The target was a SAM domain-containing protein from Bdelloidea.

Target sequence: MLTNQPNGSSRTPPESAPSTPSSSESCSESGKDLIKQLTVDDVKNWVGQTRFHDLAETWYQYNVNGKELLEISKTGHLTNGTLILSGYELVQFQVILNRFGFELELE

Starting nanobody, numbered sequentially along the chain: EVQLQASGGGLVQAGGSLRLSCAASRSLSRYLRHGWYRQAPGKQRELVASISVVNTKKYPDSVKGRFAISRDNAENTVYLQMNSLKPEDTAVYYCNTQRSPNLEFWGQGTQVTVSS

Predicted starting complex, target first:
Amino acid sequence: MLTNQPNGSSRTPPESAPSTPSSSESCSESGKDLIKQLTVDDVKNWVGQTRFHDLAETWYQYNVNGKELLEISKTGHLTNGTLILSGYELVQFQVILNRFGFELELE
Amino acid sequence: EVQLQASGGGLVQAGGSLRLSCAASRSLSRYLRHGWYRQAPGKQRELVASISVVNTKKYPDSVKGRFAISRDNAENTVYLQMNSLKPEDTAVYYCNTQRSPNLEFWGQGTQVTVSS
Repeated sequence: MLTNQPNGSSRTPPESAPSTPSSSESCSESGKDLIKQLTVDDVKNWVGQTRFHDLAETWYQYNVNGKELLEISKTGHLTNGTLILSGYELVQFQVILNRFGFELELE
Repeated sequence: EVQLQASGGGLVQAGGSLRLSCAASRSLSRYLRHGWYRQAPGKQRELVASISVVNTKKYPDSVKGRFAISRDNAENTVYLQMNSLKPEDTAVYYCNTQRSPNLEFWGQGTQVTVSS
């Protein structure tokens, strides 16, 4: 499934934007404001509950807090330029982080 | 603005247990952190337990192993289970929620009295 999913033939996405989930799936600023405030310990715990759990200890060692989480989602890098995620893994991470942001907004 | 209502306090014998509840008027998931604090007469208010939006929990050594914080998002309620209570746990207990490090809200206190 690395190609787009035009297979949603019974479900035709408008604008054919299935290849750019980050723009249409971004959480609101409210969700991002809460994510930014996660501590390094919070991020370790959150990452440990996701499919990226194997990275939790490494990201702890890099002092990844909520601000760095958002930077990784945006660029794949830490603010100091260190490459963390790229390609498919970055896209998967963006989906998971955006879902978390939307969950933080729910009432 | 969130409103918090603490309950569950009372008089209990040493060695007993109590469960405190903090009902919130808004979804718990909108707030970074929830906590329980206590204040005995003549003493400073101190943290007893905290839980983050991602379930990171912290306790001071004085209650570790005896107290447990939890939350129920469906009921918008944060709990403090207090076991093996001691007379020195006697205090007014307050719940607190933090939207951000500099924006927090407090409930009214509930009295816990532990008799020997």

All structures and outcomes here were computed from predictions of the binding interface, not measured.

The first variant carried the binder swaps Y31->A + N55->I. Y31 in CDR1 had no steady target contact, and N55 in CDR2 only grazed target N45. The predicted grip loosened, so the starting design remained the parent. The variant could not be placed reliably on the target. The swaps may have disturbed loop shape, but the sparse contacts did not explain the loss.

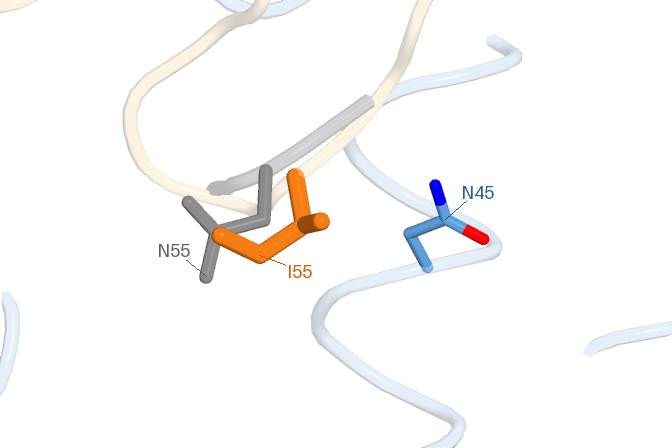
N55->I beside target N45, with the old side chain gray, the new one orange and the target blue. Throughout, dashed lines are the polar contacts of just the one model drawn; only those that persist from model to model count as bonds in the text.

S27->G + L32->Q changed CDR1, where S27 made no steady contact and L32 rested against target Q37. Binding was expected to fall far below the parent's. No dependable pose emerged. Glycine may have loosened the loop, or polar glutamine may have been a poor substitute for leucine's packing.

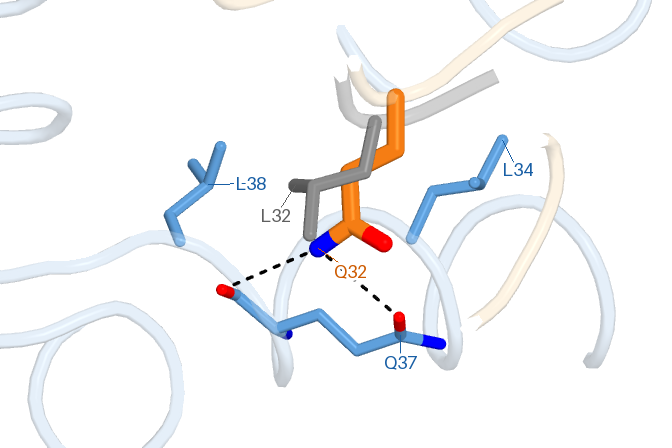
L32->Q with target L34, Q37 and L38.

In S29->R + Q98->E, the CDR1 serine had brushed target E103 and L104, while Q98 in CDR3 had no steady partner. Of parent and variant, the better predicted binder was the variant, which became the parent. R29 lightly touched target L34, E103 and L104, E98 made no steady contact, and binder P101 eased off target Q37. Arginine's charge may have suited the acidic end of the target, though no new bond accounted for the gain.

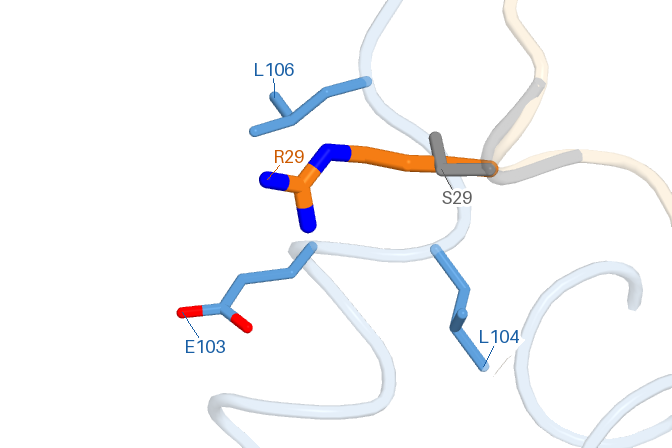
S29->R with target E103, L104 and L106.

R29->N + R30->G + L32->Y altered CDR1 again. R29 had been peripheral, but R30 had packed and formed a salt bridge with target E107 and hydrogen-bonded to the E105 backbone. L32 had leaned on target Q37. The modelled grip weakened sharply, with no credible pose. Losing R30's contacts was a plausible cause, although the bulkier Y32 or the swap at 29 could also have contributed.

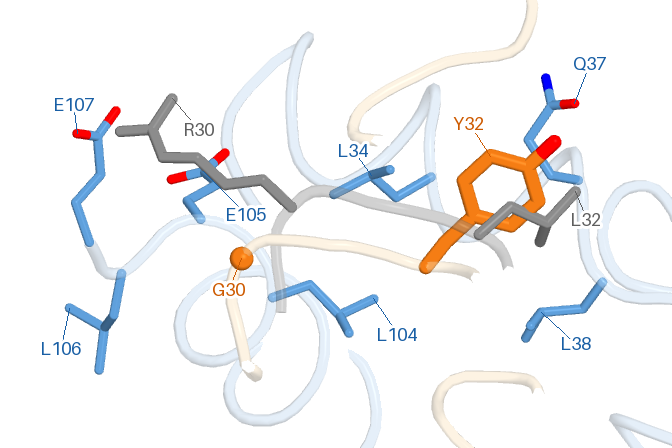
R30->G and L32->Y with target L34, Q37, L38 and L104 to E107.

R30->H alone replaced the arginine that held target E107 and the E105 backbone. Binding was expected to decrease relative to the parent. The pose shifted, with H30 against target L106 and bonded to the E103 backbone. Binder L32, T56 and R99 gained contacts with target L34, N45 and L104, respectively. However, binder S27 let go of target L106 and E107, and V54 lost its backbone bond to target N45. The gains apparently did not repay these losses and the missing salt bridge.

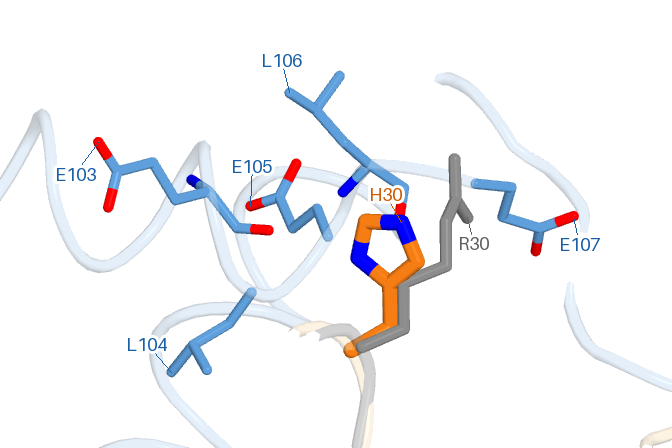
R30->H with target E103 to E107, the old binder laid onto the new pose.

R30->H + P101->N paired that swap with one in CDR3, where proline had only skimmed target Q37. Between this variant and the parent, the prediction favored the variant, and both swaps were carried forward. The pose shifted again. H30 bonded to the backbone of target E103 and E105 and packed against E105 and L106. Binder L32, T56 and R99 made the same gains as before, while S27's contacts and R33's salt bridge to target D42 were lost. N101 packed against target Q37 and hydrogen-bonded to it through both backbone and side chain. Since H30 alone had scored worse, N101 made the difference here, probably by supplying hydrogen-bond donors that proline lacks.

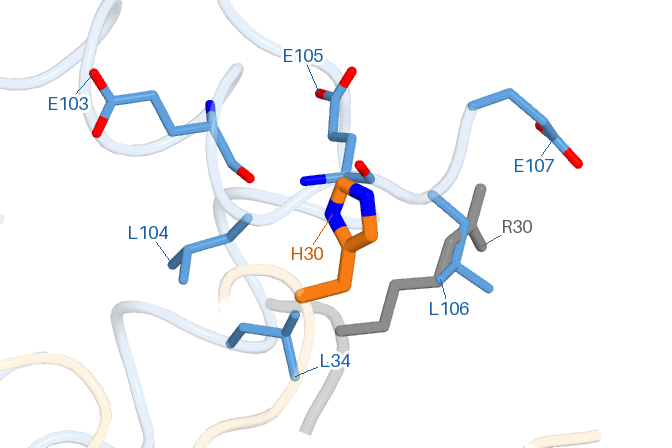
R30->H with target L34 and E103 to E107.

L32->I changed the CDR1 leucine lying against target L34 and Q37. The computed grip loosened greatly. I32 still touched both residues, and binder R33 regained its salt bridge. H30 traded its bond to the backbone of target E103 for one to L104, and binder T56 and R99 lost bonds to target N45 and L104. Branching closer to the backbone may have nudged the loop and unsettled its neighbors.

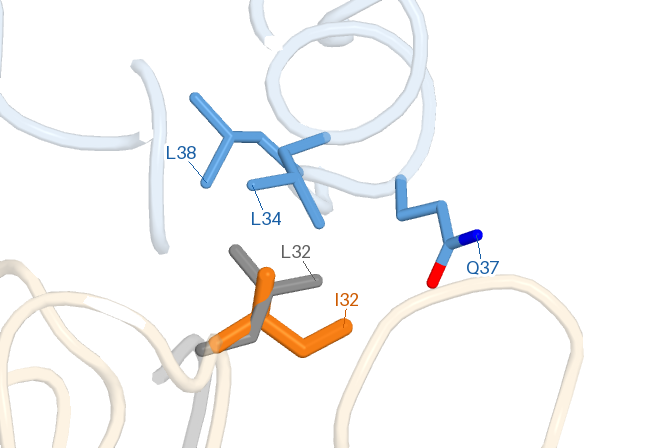
L32->I with target L34, Q37 and L38.

V54->A + T56->I fell in CDR2. V54 had nestled against target D42, W46 and F100, with a backbone bond to Q49. T56 had packed against target D41 and hydrogen-bonded to D42 and N45. Binding was expected to drop steeply from the parent's level, and no reliable complex was found. Alanine probably underfilled the aromatic patch, and isoleucine lacked threonine's hydroxyl, but their effects could not be separated.

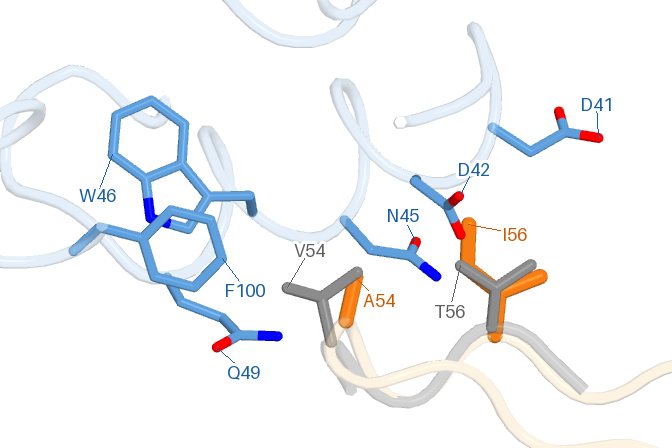
V54->A + T56->I laid onto the parent's pose, with target D41, D42, N45, W46, Q49 and F100.

S52->Q + V54->L enlarged two CDR2 residues, the serine bonded to target D42 and the valine against target W46 and F100. Of the two designs, the parent was by far the better predicted binder. The variant's placement was uncertain. Either longer side chain may have crowded this closely fitted surface.

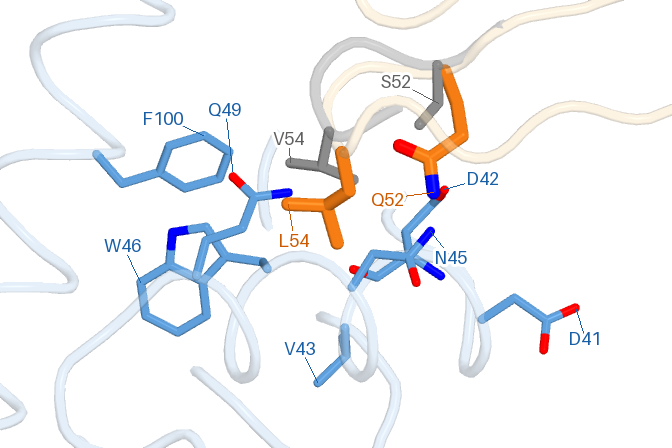
S52->Q + V54->L laid onto the parent's pose, with target residues including D42, W46 and F100.

T56->K replaced only the threonine that met target D41, D42 and N45. The predicted grip slackened markedly, and no trustworthy pose remained. Although lysine's charge complemented the nearby aspartates, the site seemed to need a short hydrogen-bonding side chain more than a positive one.

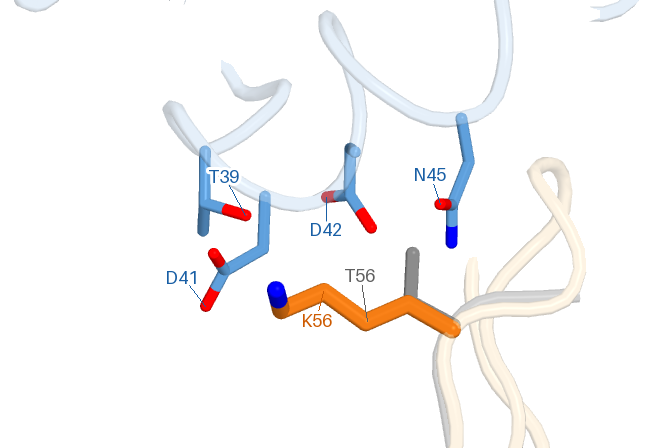
T56->K laid onto the parent's pose, with target T39, D41, D42 and N45.

L28->I changed a CDR1 residue with no steady target contact. Binding was expected to increase relative to the parent, and the variant took its place. I28 made no steady contact either. Binder R33 recovered its salt bridge to target D42, and R99 exchanged packing against target L106 for bonds to the E105 and L106 backbone. H30 lost its bonds to target E103 and E105. The benefit was presumably indirect, through the way the loop settled.

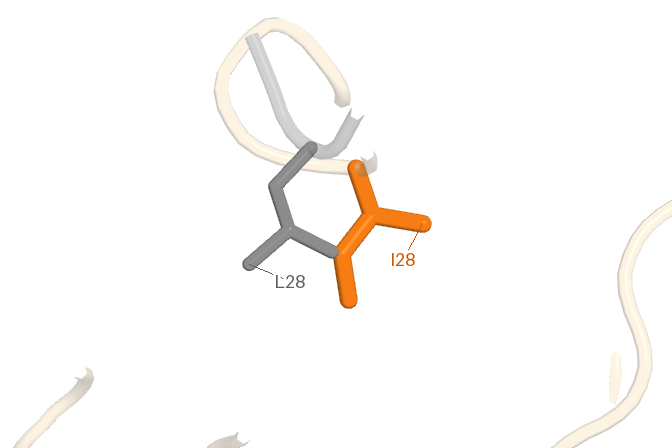
L28->I, with no target residue close enough to be drawn.

V53->F + V54->Q + S100->Y spanned CDR2 and CDR3. V53 had rested on target L104, and V54 on target D42, N45, W46 and F100, while binder S100 had grazed target L34 and Q37. The better modelled binder was the parent, by a wide margin. The variant had no convincing pose. All three swaps added bulk, so crowding was plausible, but none could be singled out.

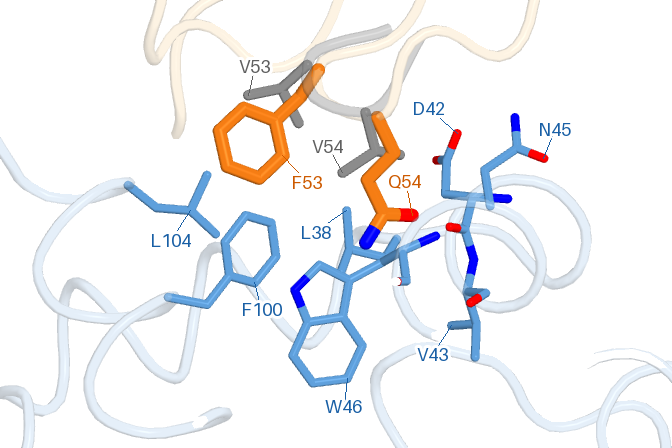
V53->F and V54->Q laid onto the parent's pose, with target residues including D42, W46, F100 and L104.

L32->I + T56->Q replaced the leucine against target L34 and Q37 and the threonine at target D41, D42 and N45. The computed grip became much weaker, with no well-defined pose. I32 had already been very costly alone, so this variant said little about glutamine at 56.

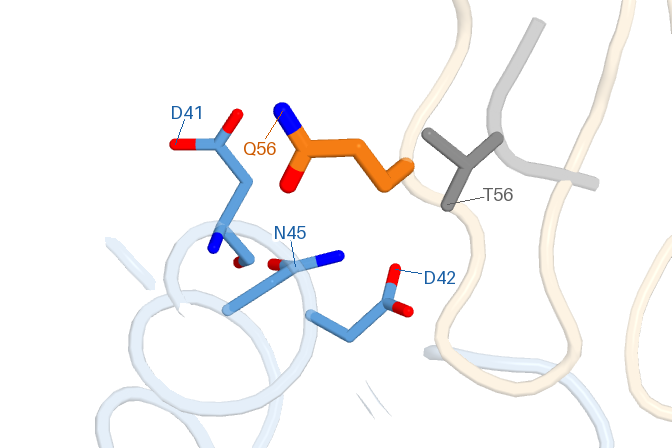
T56->Q with target D41, D42 and N45.

H30->R + K57->P + N101->P restored two starting residues and put proline into CDR2. H30 had packed and bonded with target L106, N101 had held target Q37, and K57 had no steady partner. Binding was expected to decrease greatly relative to the parent. R30 lay against target E103 without its former salt bridge, and P101 kept only packing with target Q37. Binder R33 and T56 gained contacts, but K58 lost its salt bridge to target D41. The missing hydrogen bonds probably mattered, and P57 may have distorted the backbone beside K58.

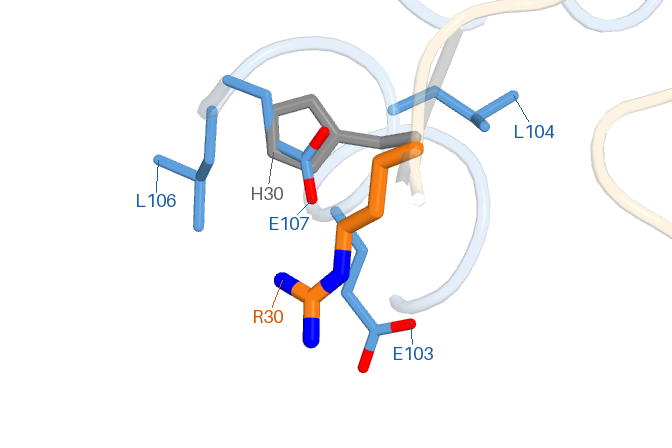
H30->R with target E103, L104, L106 and E107.

R33->Y exchanged the CDR1 arginine that formed a salt bridge with target D42. Of parent and variant, the parent was predicted to bind better. Y33 packed against target D42 and hydrogen-bonded to it and to the Q37 backbone, while binder H30 gained a bond to the backbone of target E103. These neutral contacts apparently did not make up for the charge pair.

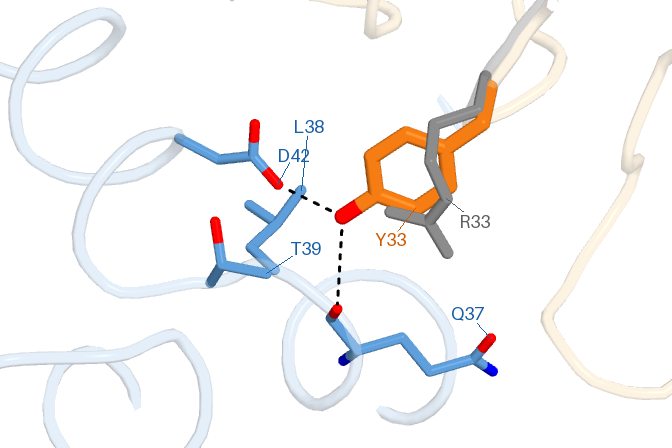
R33->Y with target Q37, L38, T39 and D42.

In K58->F + S100->N + N101->T, the CDR2 lysine had paired with target D41. Binder S100 had brushed target L34 and Q37, and N101 had bonded to Q37. The modelled grip loosened. N100 and T101 kept the same kinds of contact as their predecessors, and binder H30 and T56 added contacts with target E103 and D42, but F58 found no steady partner. The lost salt bridge was the likeliest cause, though it was not tested alone.

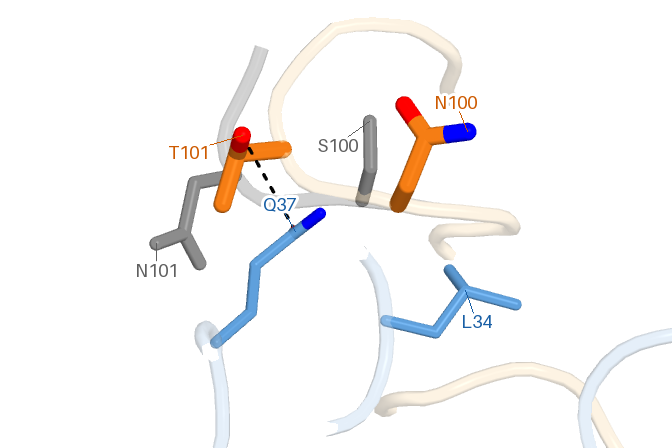
S100->N and N101->T with target L34 and Q37.

R29->V + H30->Y changed two CDR1 neighbors at target L106, which R29 had grazed and H30 had held by packing and a bond to its backbone. Binding was expected to sink far below the parent's. V29 made no steady contact, and Y30 lay against target L106 and E107 without the hydrogen bond. Binder R99 also lost its bonds to the backbone of target E105 and L106. The larger ring may have displaced the target's tail from these partners.

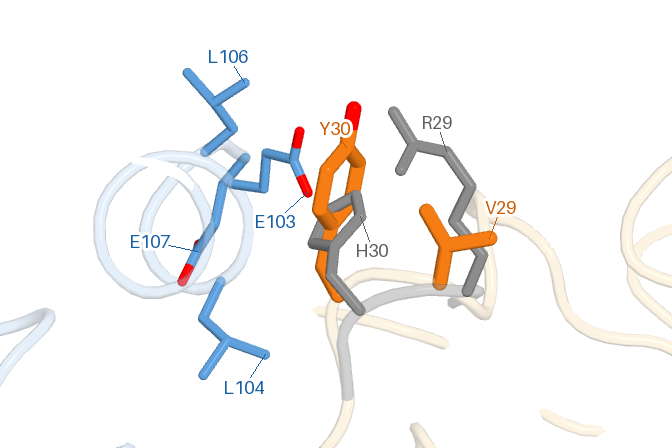
R29->V + H30->Y with target E103, L104, L106 and E107.

R29->S + V54->T + N55->D returned position 29 to serine and altered CDR2. R29 and N55 had only skimmed target L106 and N45, respectively, while V54 had sat against target D42, N45, W46 and F100. Of the two designs, the better predicted binder was the variant, and its swaps were kept. T54 retained the packing against target D42, W46 and F100 and the backbone bond to Q49, and added a bond to the D42 backbone. D55 made a backbone hydrogen bond with target N45, and binder T56 gained a bond to the backbone of target D41. S29 had no steady contact, and binder R99 lost its bond to target E105. Threonine probably preserved valine's shape while adding a useful hydroxyl, though no swap was isolated.

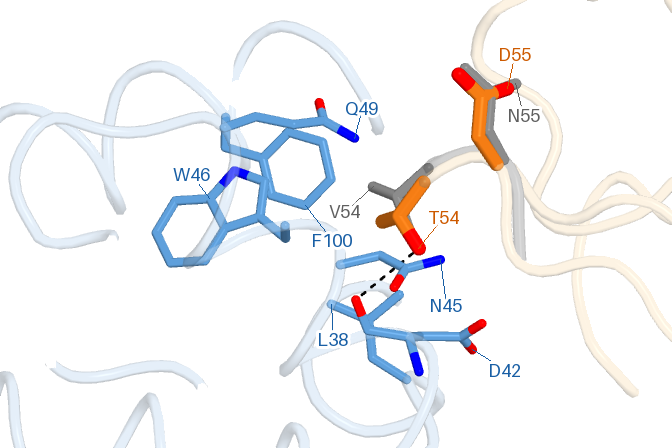
V54->T and N55->D with target L38, D42, N45, W46, Q49 and F100.

That variant was the best overall and was predicted to bind far better than the start. It carried L28->I + R30->H + V54->T + N55->D + Q98->E + P101->N, and its interface was modelled with confidence.

Final sequence: EVQLQASGGGLVQAGGSLRLSCAASRSISHYLRHGWYRQAPGKQRELVASISVTDTKKYPDSVKGRFAISRDNAENTVYLQMNSLKPEDTAVYYCNTERSNNLEFWGQGTQVTVSS

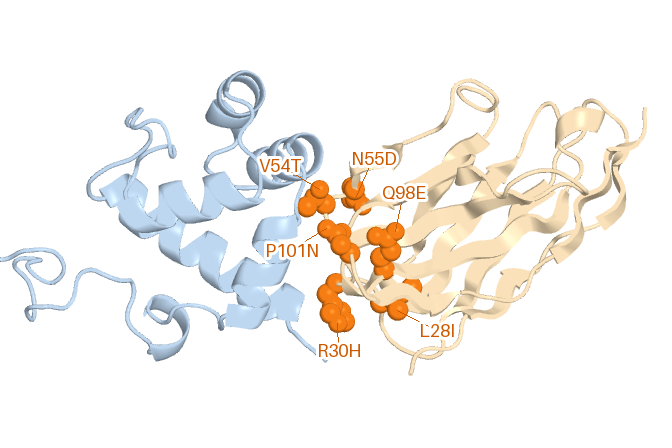
The whole final complex, with the target pale blue, the binder pale orange and side chains that differ from the start as orange spheres.

Overall, the predictions favored compact CDR2 side chains against the target's helical surface. Binder S52 and T56 supplied hydroxyls to target D42, and V53 rested on target L104. A small branched residue at 54 fitted against target W46 and F100, with the best design pairing T54 with D55. Positive charges at binder R33 and K58 matched target D42 and D41.

Around target L34 and Q37, the predictions favored leucine at binder position 32 and a small hydrogen-bonding residue such as asparagine at 101. The target's tail, L104 to E107, was held largely through its backbone by binder R26, H30 and R99, although H30 came out ahead only alongside N101. Isoleucine at 28 helped without steadily touching the target.

The single swaps to avoid were isoleucine at 32, tyrosine at 33 and lysine at 56. With less certainty, since the swaps came in groups, the predictions also disfavored added bulk at 52 to 54, alanine at 54, glycine or tyrosine at 30, proline at 57 and loss of the charge at 58.